Biochemist: The target is the START domain of the homeobox-leucine zipper protein ROC7 from Oryza sativa subsp. indica.

Target sequence: ADFDKPLVIELAVAAMEELVRMAQLGEPLWAPALGGEALGEEEYARTFPRGLGPKSPELRSEASRETAVVIMNHVSLVEMLMDVGQWTALFSSIVSRAATLEVLSTGVAGNHNGALQLMSAEFQMPSPLVPTRETQFLRYCKQHPDGTWAVVDVSLDGLRAGAGGGCQPAAARGHRRRPSGCLIQEMPNGYSKVTWVEHVEADDQMVHNLYKPVVNSGMAFGARRWVATLERQCERLAS

Starting minibinder sequence: GSKEKREKLVKKYHELLERLSKGDPSVVDELRELIKRYKGLLEGDDDDEFYFIMQFQLKNYKRKADAMD

Co-folded model of the target and the binder:
């Protein structure tokens, strides 16, 4: 691989710590908004003063959180998130294509605790007026001591921005993924409580004007859409 | 089937949005009728993500048009 493995692991661990805090903290970090909960940017800066790198000056921040109970046990859900084929099939309305580029760790034998993989994906809207979002990210899965599972995605741009600063792709991707993903908690009835966080930096310049409010409100690529899709898919699979 | 019919309506919806964005207000009634037809094909599934987006966009257009008065 072209990446320093210890630095990649350090990024994955830092991303997991941020995701867990983002998923668990309340106001003033998160406040009610259209489409779920929206991030207070001043409070974010206070809570994560070093973060995983400075905001890209040409990109807009999009952050959202959503919580739901879904009809799927936590083991099955973790498996679906960590298997690129199952993930793509489950979320096909959002994920137009994806691949596992490299497996850095398969995790503990018999489950995904500690699994770490490099992935690529393209995210879409069912509209030609909204550009797709192509991204590469690390996906890291961990079971916490209290039994909570978490799966976090984070783009590698933070490593390159922090390490060198001088080498960027000739074409800007228009998209950067900060720690995003979900916490999964087993419910007494065997269902899963899922708290989903989406935190991205993106460019809306090529988004049609009538779709800019949809994108900017988080309806297009935010946590509510991921959770709503998951809810529908879990209900379909259970029926 | 129903999915194919919905996809054809989505394509038509975007064509009407282009006309609307170019200042053709005559398409508003066409948009309303199209959204109604789309809803009919959902067979009671109020959680369809595209239906929600269409409702949101029509509401925003009406709010913007009302503000210009």
């Amino acid at each position: 691989a072209d990446f320093d493995k210890p630095l990649v692991i350090e990024l994955a661990v830092a991303a997991m710590e941020e995701l867990v805090r983002m998923a668990q903290l309340g106001e003033p970090l998160w406040a009610p908004a259209l489409g779920g909960e929206a991030l207070g940017e001043e409070e974010y800066a206070r809570t994560f003063p070093r973060g995983l790198g400075p905001k890209s000056p040409e990109l807009r921040s999009e952050a959202s959180r959503e919580t739901a109970v879904v009809i799927m046990n936590h083991v099955s859900l973790v498996e679906m998130l960590m298997d690129v084929g199952q993930w793509t099939a489950l979320f096909s309305s959002i994920v137009s294509r994806a691949a596992t580029l490299e497996v850095l760790s398969t995790g503990v034998a018999g489950n995904h605790n500690g699994a770490l993989q490099l992935m690529s994906a393209e995210f879409q809207m069912p509209s030609p007026l909204v550009p797709t979002r192509e991204t590469q990210f690390l996906r890291y899965c961990k079971q916490h001591p209290d039994g909570t599972w978490a799966v976090v995605d984070v783009s590698l741009d933070g490593l390159r921005a922090g390490a060198g600063g001088g080498c960027q792709p000739a074409a800007a991707r228009g998209h950067r993924r900060r720690p995003s993903g979900c916490l999964i908690q087993e419910m007494p009835n065997g269902y899963s409580k899922v708290t989903w966080v989406e935190h991205v930096e993106a460019d809306d310049q090529m988004v049609h004007n009538l779709y800019k409010p949809v994108v900017n409100s988080g309806m297009a690529f935010g946590a509510r859409r991921w959770v709503a899709t998951l809810e529908r898919q879990c209900e379909r699979l259970a029926s | 089937g129903s999915k194919e019919k919905r996809e054809k309506l989505v394509k038509k919806y975007h064509e009407l949005l282009e006309r609307l964005s170019k200042g053709d207000p005559s398409v508003v009634d066409e948009l309303r009728e199209l959204i109604k037809r789309y809803k009919g094909l959902l067979e009671g599934d109020d959680d369809d993500e595209f239906y929600f987006i269409m409702q949101f966009q029509l509401k925003n257009y009406k709010r913007k048009a009302d503000a210009m008065d």

Structural biologist: Every structure and outcome we discuss is a prediction, and none rests on a binding measurement.

Biochemist: What happens in the first trial, with His14Asn, Ser21Phe and Phe52Gly in the binder?

Structural biologist: The variant ranks worse than the starting design, which remains the baseline. In the binder's first helix, His14 hydrogen-bonds to target Ser127 and Tyr211, while Ser21 only grazes target His208 and Leu210. Phe52, in the third helix, rests against target Met219. The variant cannot be placed reliably on the target, and no single replacement can be blamed.

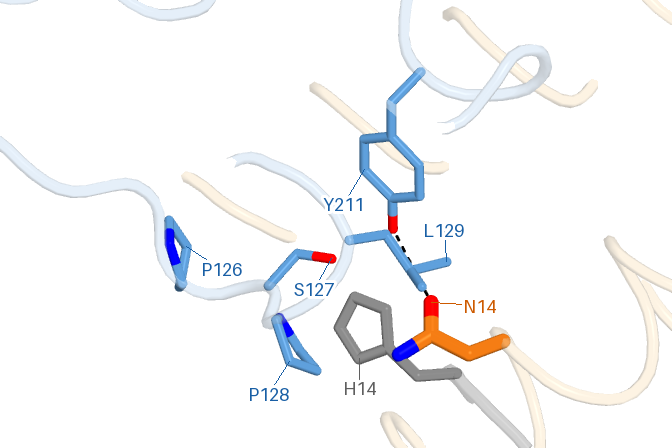
His14Asn near target Ser127, Pro128, Leu129 and Tyr211, with the old side chain gray, the new one orange and target residues blue. Throughout, dashed lines are the polar contacts of just the one model drawn; some don't hold up in repeat predictions, and the text doesn't count them.

Biochemist: What about Tyr13Leu, Leu17Phe and Glu49Ala together?

Structural biologist: Predicted affinity is lower. In the baseline, Tyr13 brushes target Tyr211, Leu17 lies against target Leu129 and Leu210, and Glu49, in the third helix, forms salt bridges with target Arg225 and Arg232. Alanine cannot pair with arginine, which may contribute, but the new pose is uncertain and the effects are entangled.

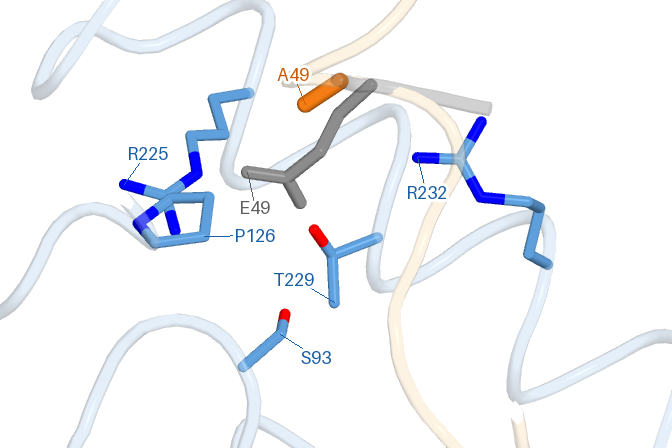
Glu49Ala with target Arg225, Thr229 and Arg232.

Biochemist: How does His14Val fare alone?

Structural biologist: It is predicted to be damaging. Besides its hydrogen bonds, histidine fits against the target loop from Ser127 to Leu129. Valine is shorter, has no polar side-chain atoms and suits helices poorly. Any of that could matter, though no dependable pose emerges to show it.

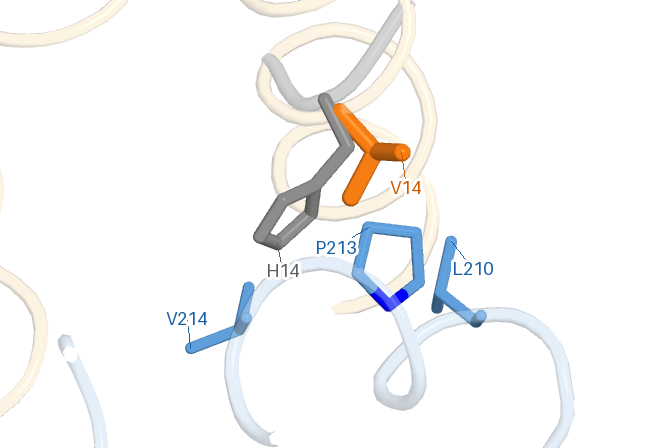
His14Val, with the old binder superimposed on the new pose, beside target Leu210, Pro213 and Val214.

Biochemist: And Phe50Met, in the third helix?

Structural biologist: It is predicted to be tolerated, ranking about the same, and is not carried forward. Methionine meets target Pro126 as phenylalanine does, suggesting that this contact needs no aromatic ring. Elsewhere, hydrogen bonds appear from binder Glu18 to target His208 and from binder Glu49 to target Thr229, while binder Asp47 approaches the like-charged target Glu235.

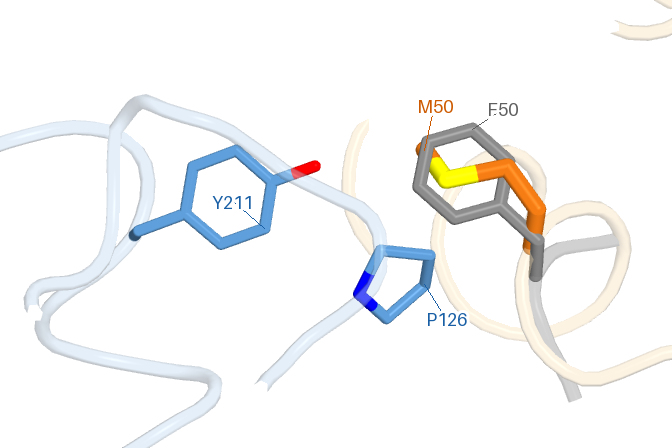
Phe50Met beside target Pro126 and Tyr211.

Biochemist: What does Gln57Leu do, further along that helix?

Structural biologist: It ranks far better and becomes the baseline. Glutamine hydrogen-bonds to the backbone of target Leu210 and lies against target Tyr211 and Val214. Leucine gives up the bond but keeps the packing, and may suit those hydrophobic neighbours in this setting. Binder Asp47 also gains a salt bridge to target Arg232, and binder Phe50 and Ile53 reach target Tyr211 and Pro126, respectively. Binder His14 lets go of target Ser127 and Pro128.

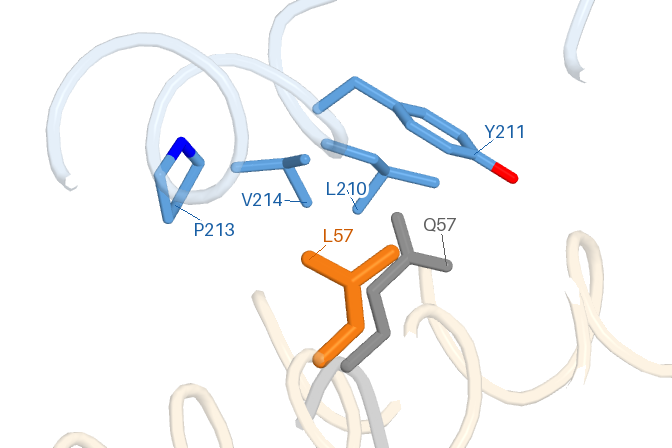
Gln57Leu among target Leu210, Tyr211, Pro213 and Val214.

Biochemist: What follows from His14Leu on that baseline?

Structural biologist: The variant is predicted to bind far more weakly. Histidine still hydrogen-bonds to and packs against target Tyr211, whereas leucine only skims that residue and target Leu129 and Leu210. Binder Leu57 also loses contact with the tyrosine. Taken with the valine result, this suggests that a plain hydrophobic side chain cannot stand in for histidine's polar ring.

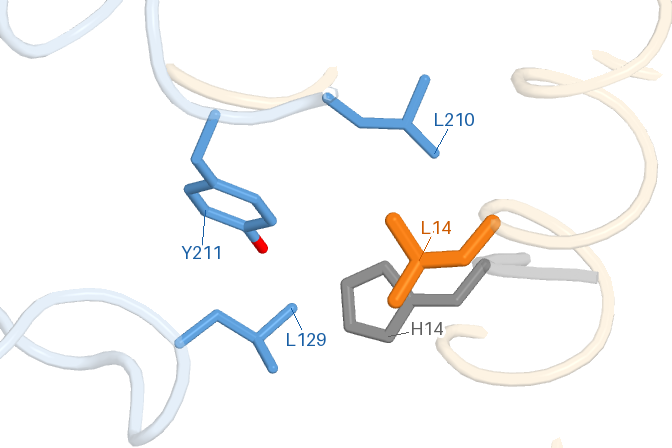
His14Leu near target Leu129, Leu210 and Tyr211.

Biochemist: How about combining Ser26Glu, Phe56Met and Asn60Lys?

Structural biologist: That gives a poorer predicted binder. Position 26, in the second helix, has no consistent target contact either way, and both residues at 60 touch target Pro213. Phe56 spreads across target Pro213, Val214, Ser217 and Met219, while methionine keeps only Val214 and adds target Leu34. Losing the broad ring is a plausible cause, although this trial does not isolate it.

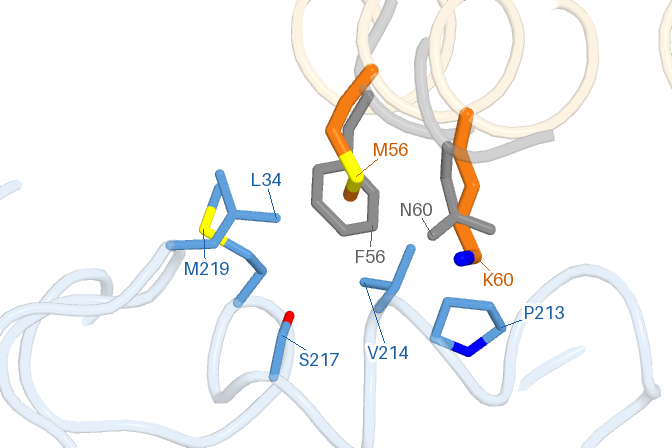
Phe56Met and Asn60Lys with target Leu34, Pro213, Val214, Ser217 and Met219.

Biochemist: What is the effect of Tyr61Ile?

Structural biologist: Predicted affinity is far lower. This third-helix tyrosine hydrogen-bonds to the backbone of target Asn209 and Leu210 and leans on target Leu210 and Pro213. Isoleucine has neither the reach nor the hydroxyl, which probably matters, although the variant yields no trustworthy pose.

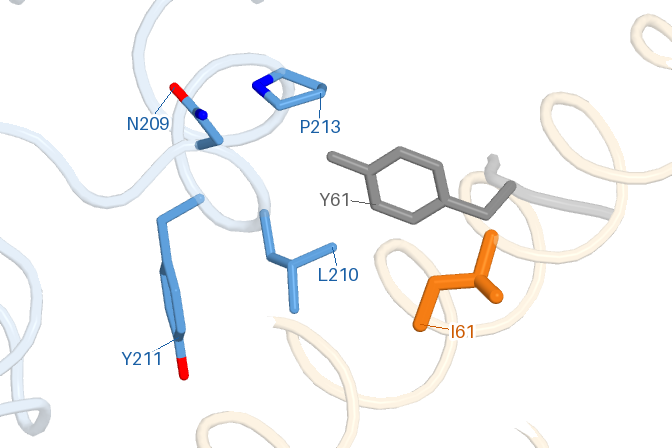
Tyr61Ile near target Asn209, Leu210 and Pro213.

Biochemist: And Ser21Tyr, back in the first helix?

Structural biologist: It ranks worse. Serine scarcely reaches target Leu210, whereas tyrosine packs against it and hydrogen-bonds to target Asn209. Binder Ile53 does lose contact with target Tyr211, but the contacts do not clearly explain the result.

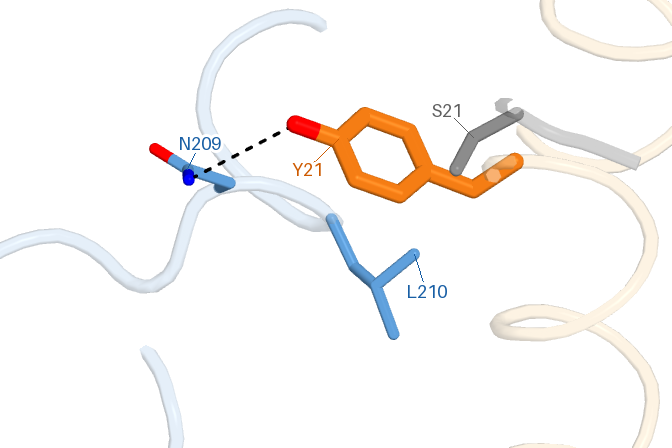
Ser21Tyr beside target Asn209 and Leu210.

Biochemist: What does Glu49Leu do?

Structural biologist: It is predicted to be severely damaging. In this baseline, glutamate forms a salt bridge with target Arg225, which uncharged leucine cannot do. The variant's placement is unresolved, so I can only infer that this basic part of the target favors an acidic partner.

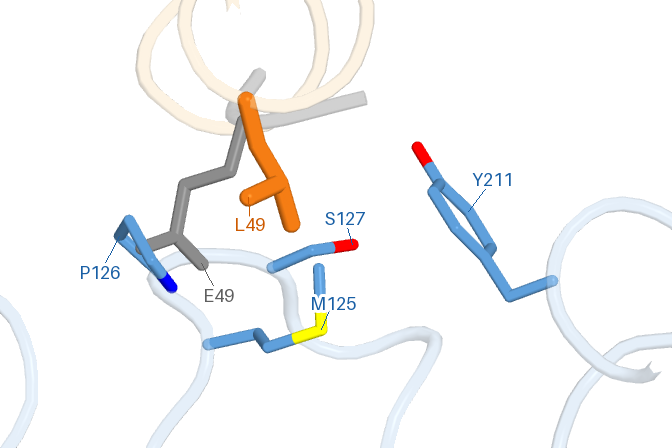
Glu49Leu, with the old binder superimposed on the new pose, near target Met125, Pro126, Ser127 and Tyr211.

Biochemist: How does the trial with Asp47Glu, Leu57Phe and Tyr61Met turn out?

Structural biologist: It ranks far worse, with no reliable pose. The replacements alter Asp47, which pairs with target Arg232, Leu57, which sits against target Tyr211 and Val214, and Tyr61, which bonds to the target backbone. Methionine lacks tyrosine's hydroxyl, so the outcome is consistent with Tyr61Ile, but the longer acid or the bulkier ring could also contribute.

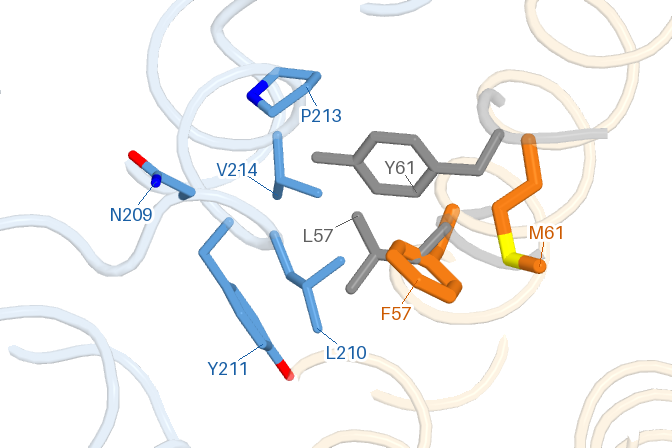
Leu57Phe and Tyr61Met with target Asn209, Leu210, Tyr211, Pro213 and Val214.

Biochemist: What about Ser21Asn, Asp48Ile and Leu57Gln?

Structural biologist: The combination is predicted to bind more tightly, and all three enter the baseline. Asn21 settles against target Leu210, which serine only grazes. Ile48 lightly touches target Arg232, where aspartate has no lasting contact, and Gln57 restores the hydrogen bond to the backbone of target Leu210. Nearby, binder Asp45 takes over from Asp47 in pairing with target Arg232, and binder Asp46 meets target Pro126. The gain cannot be assigned to any one replacement.

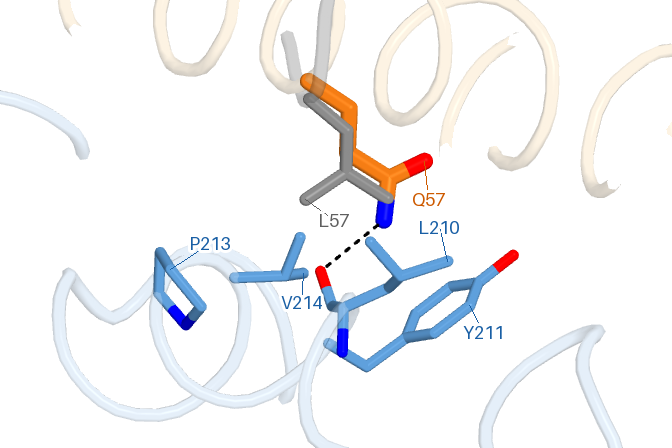
Leu57Gln among target Leu210, Tyr211, Pro213 and Val214.

Biochemist: What happens with Asn60His?

Structural biologist: It is predicted to be slightly advantageous and is carried forward. Asparagine, late in the third helix, makes only glancing contact with target Pro213 in this baseline, while histidine packs against it. A flat ring is a good partner for proline, which may account for the small gain.

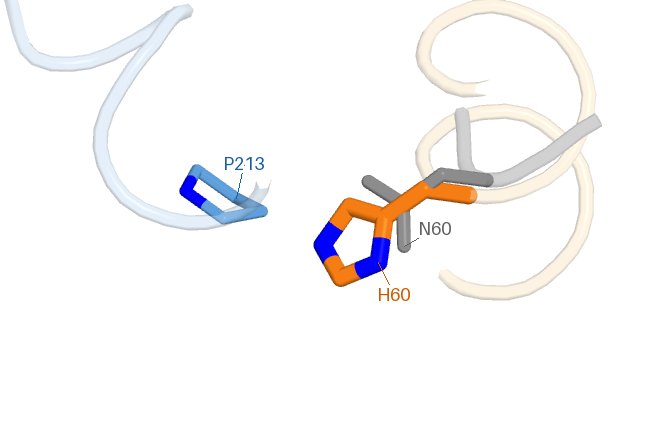
Asn60His beside target Pro213.

Biochemist: And Glu18Leu, Glu49Tyr and His60Trp together?

Structural biologist: Predicted affinity is lower. Leu18 makes fuller contact with target Leu210, and Trp60 adds target Leu34 while keeping Pro213. Tyr49 lies against target Pro126, Met219 and Arg225 and hydrogen-bonds to the backbone of target Met219 and Ala220. However, glutamate's salt bridges to target Arg225 and Arg232 disappear, and binder Ile53 leaves target Met125 and Pro126. Those losses may outweigh the added packing, though no replacement is tested separately here.

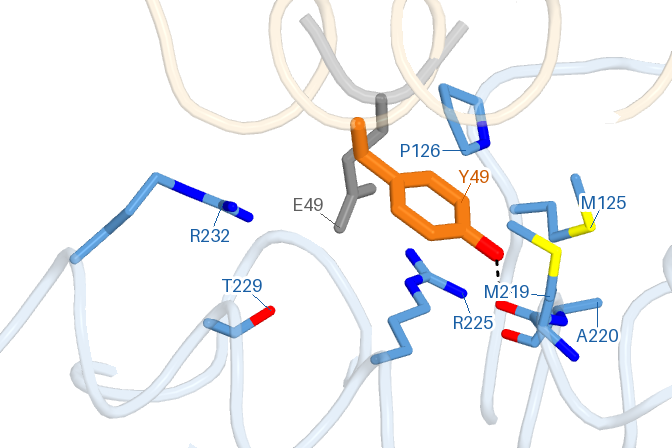
Glu49Tyr with target Pro126, Met219, Ala220, Arg225 and Arg232.

Biochemist: What does Asp46Lys do, near the start of the third helix?

Structural biologist: Predicted affinity is about unchanged, so the baseline keeps aspartate. Both side chains rest on target Pro126, and lysine also reaches target Ser93. Binder Asp45 trades its salt bridge with target Arg236 for a hydrogen bond to target Gln233. Asp46 has no salt bridge with the target to lose, which may be why reversing its charge matters little.

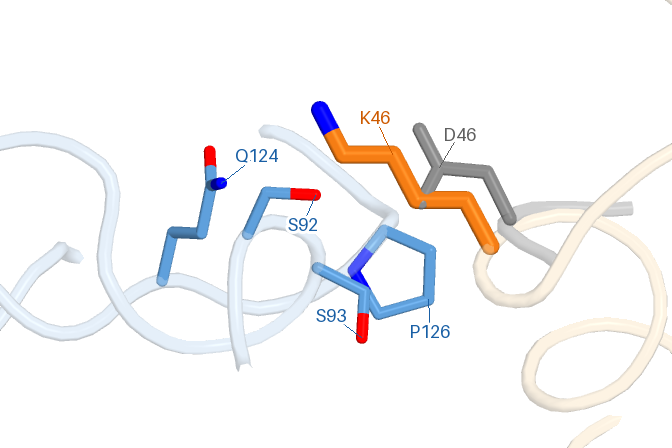
Asp46Lys near target Ser92, Ser93, Gln124 and Pro126.

Biochemist: How does Gln57Leu fare on the current baseline?

Structural biologist: This time it ranks about the same, and glutamine stays. Leucine keeps target Tyr211 and Val214 and adds Pro213, but forfeits the backbone bond to target Leu210. Binder Tyr61 also loses its bond to target Asn209. These changes may cancel, and the contrast with the earlier large gain suggests that a replacement's value depends on the surrounding sequence.

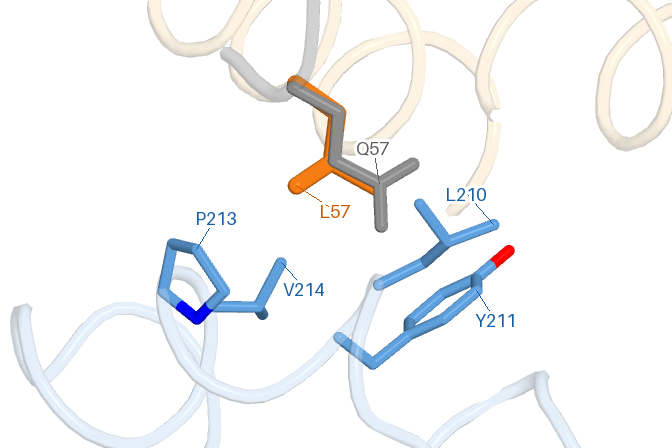
Gln57Leu beside target Leu210, Tyr211, Pro213 and Val214.

Biochemist: And Phe50Met in this setting?

Structural biologist: It is again predicted to be tolerated, with no real change in rank, and phenylalanine stays. Here the ring lies against target Tyr211, while methionine merely brushes that residue and target Pro126. Binder Ile53 and Gln57 also lose contact with the tyrosine, and binder Ile48 gains packing against target Arg232. The contacts do not make clear why this costs so little.

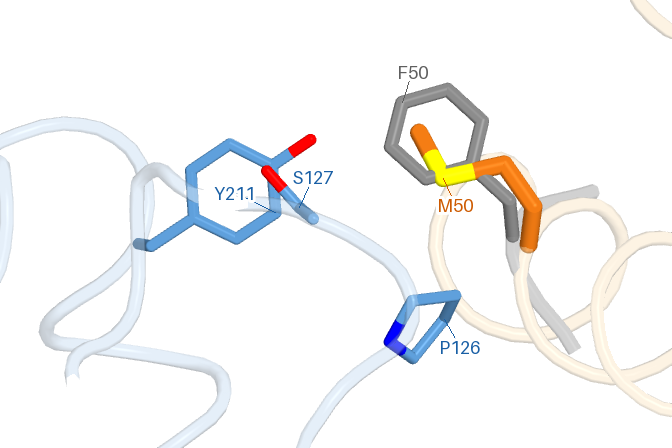
Phe50Met near target Pro126, Ser127 and Tyr211.

Biochemist: Which design ranks best overall?

Structural biologist: It is the one that differs from the start by Ser21Asn, Asp48Ile and Asn60His. It ranks far better than the starting design, and its interface is predicted with confidence.

Its sequence is: GSKEKREKLVKKYHELLERLNKGDPSVVDELRELIKRYKGLLEGDDDIEFYFIMQFQLKHYKRKADAMD

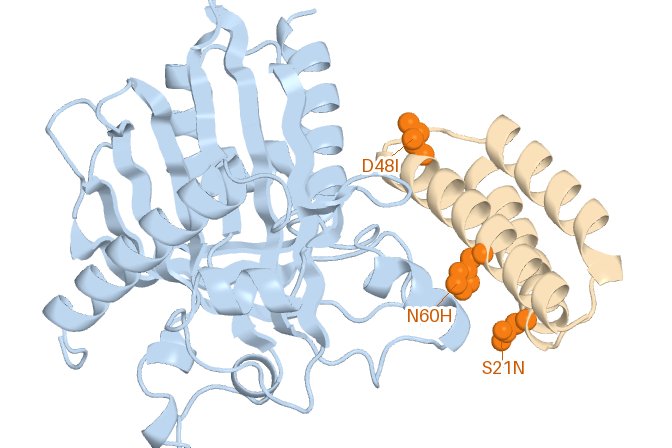
The whole final complex, with the target pale blue, the binder pale orange and side chains that differ from the start as orange spheres.

Biochemist: What does this target want from a binder?

Structural biologist: The predictions favor a third helix that offers both hydrophobic and acidic surfaces. Binder Ile53 spans target Met125, Pro126, Tyr211 and Val214, while the broad ring of binder Phe56 covers target Pro213, Val214, Ser217 and Met219. Among the acids, binder Glu49 pairs with target Arg225 and Arg232, and binder Asp45 with target Arg232 and Arg236.

They also favor rings that can hydrogen-bond: binder His14 against target Tyr211, and binder Tyr61 against the backbone of target Asn209 and Leu210. Histidine at binder position 60 helps slightly, while Asn21 and Ile48 are supported only as part of a combination. There is latitude at binder positions 46 and 50, and position 57 takes leucine or glutamine, depending on context.

The predictions argue against aliphatic replacements for binder His14, Glu49 or Tyr61, against a large aromatic at position 21 and, less certainly, against giving up the ring of Phe56.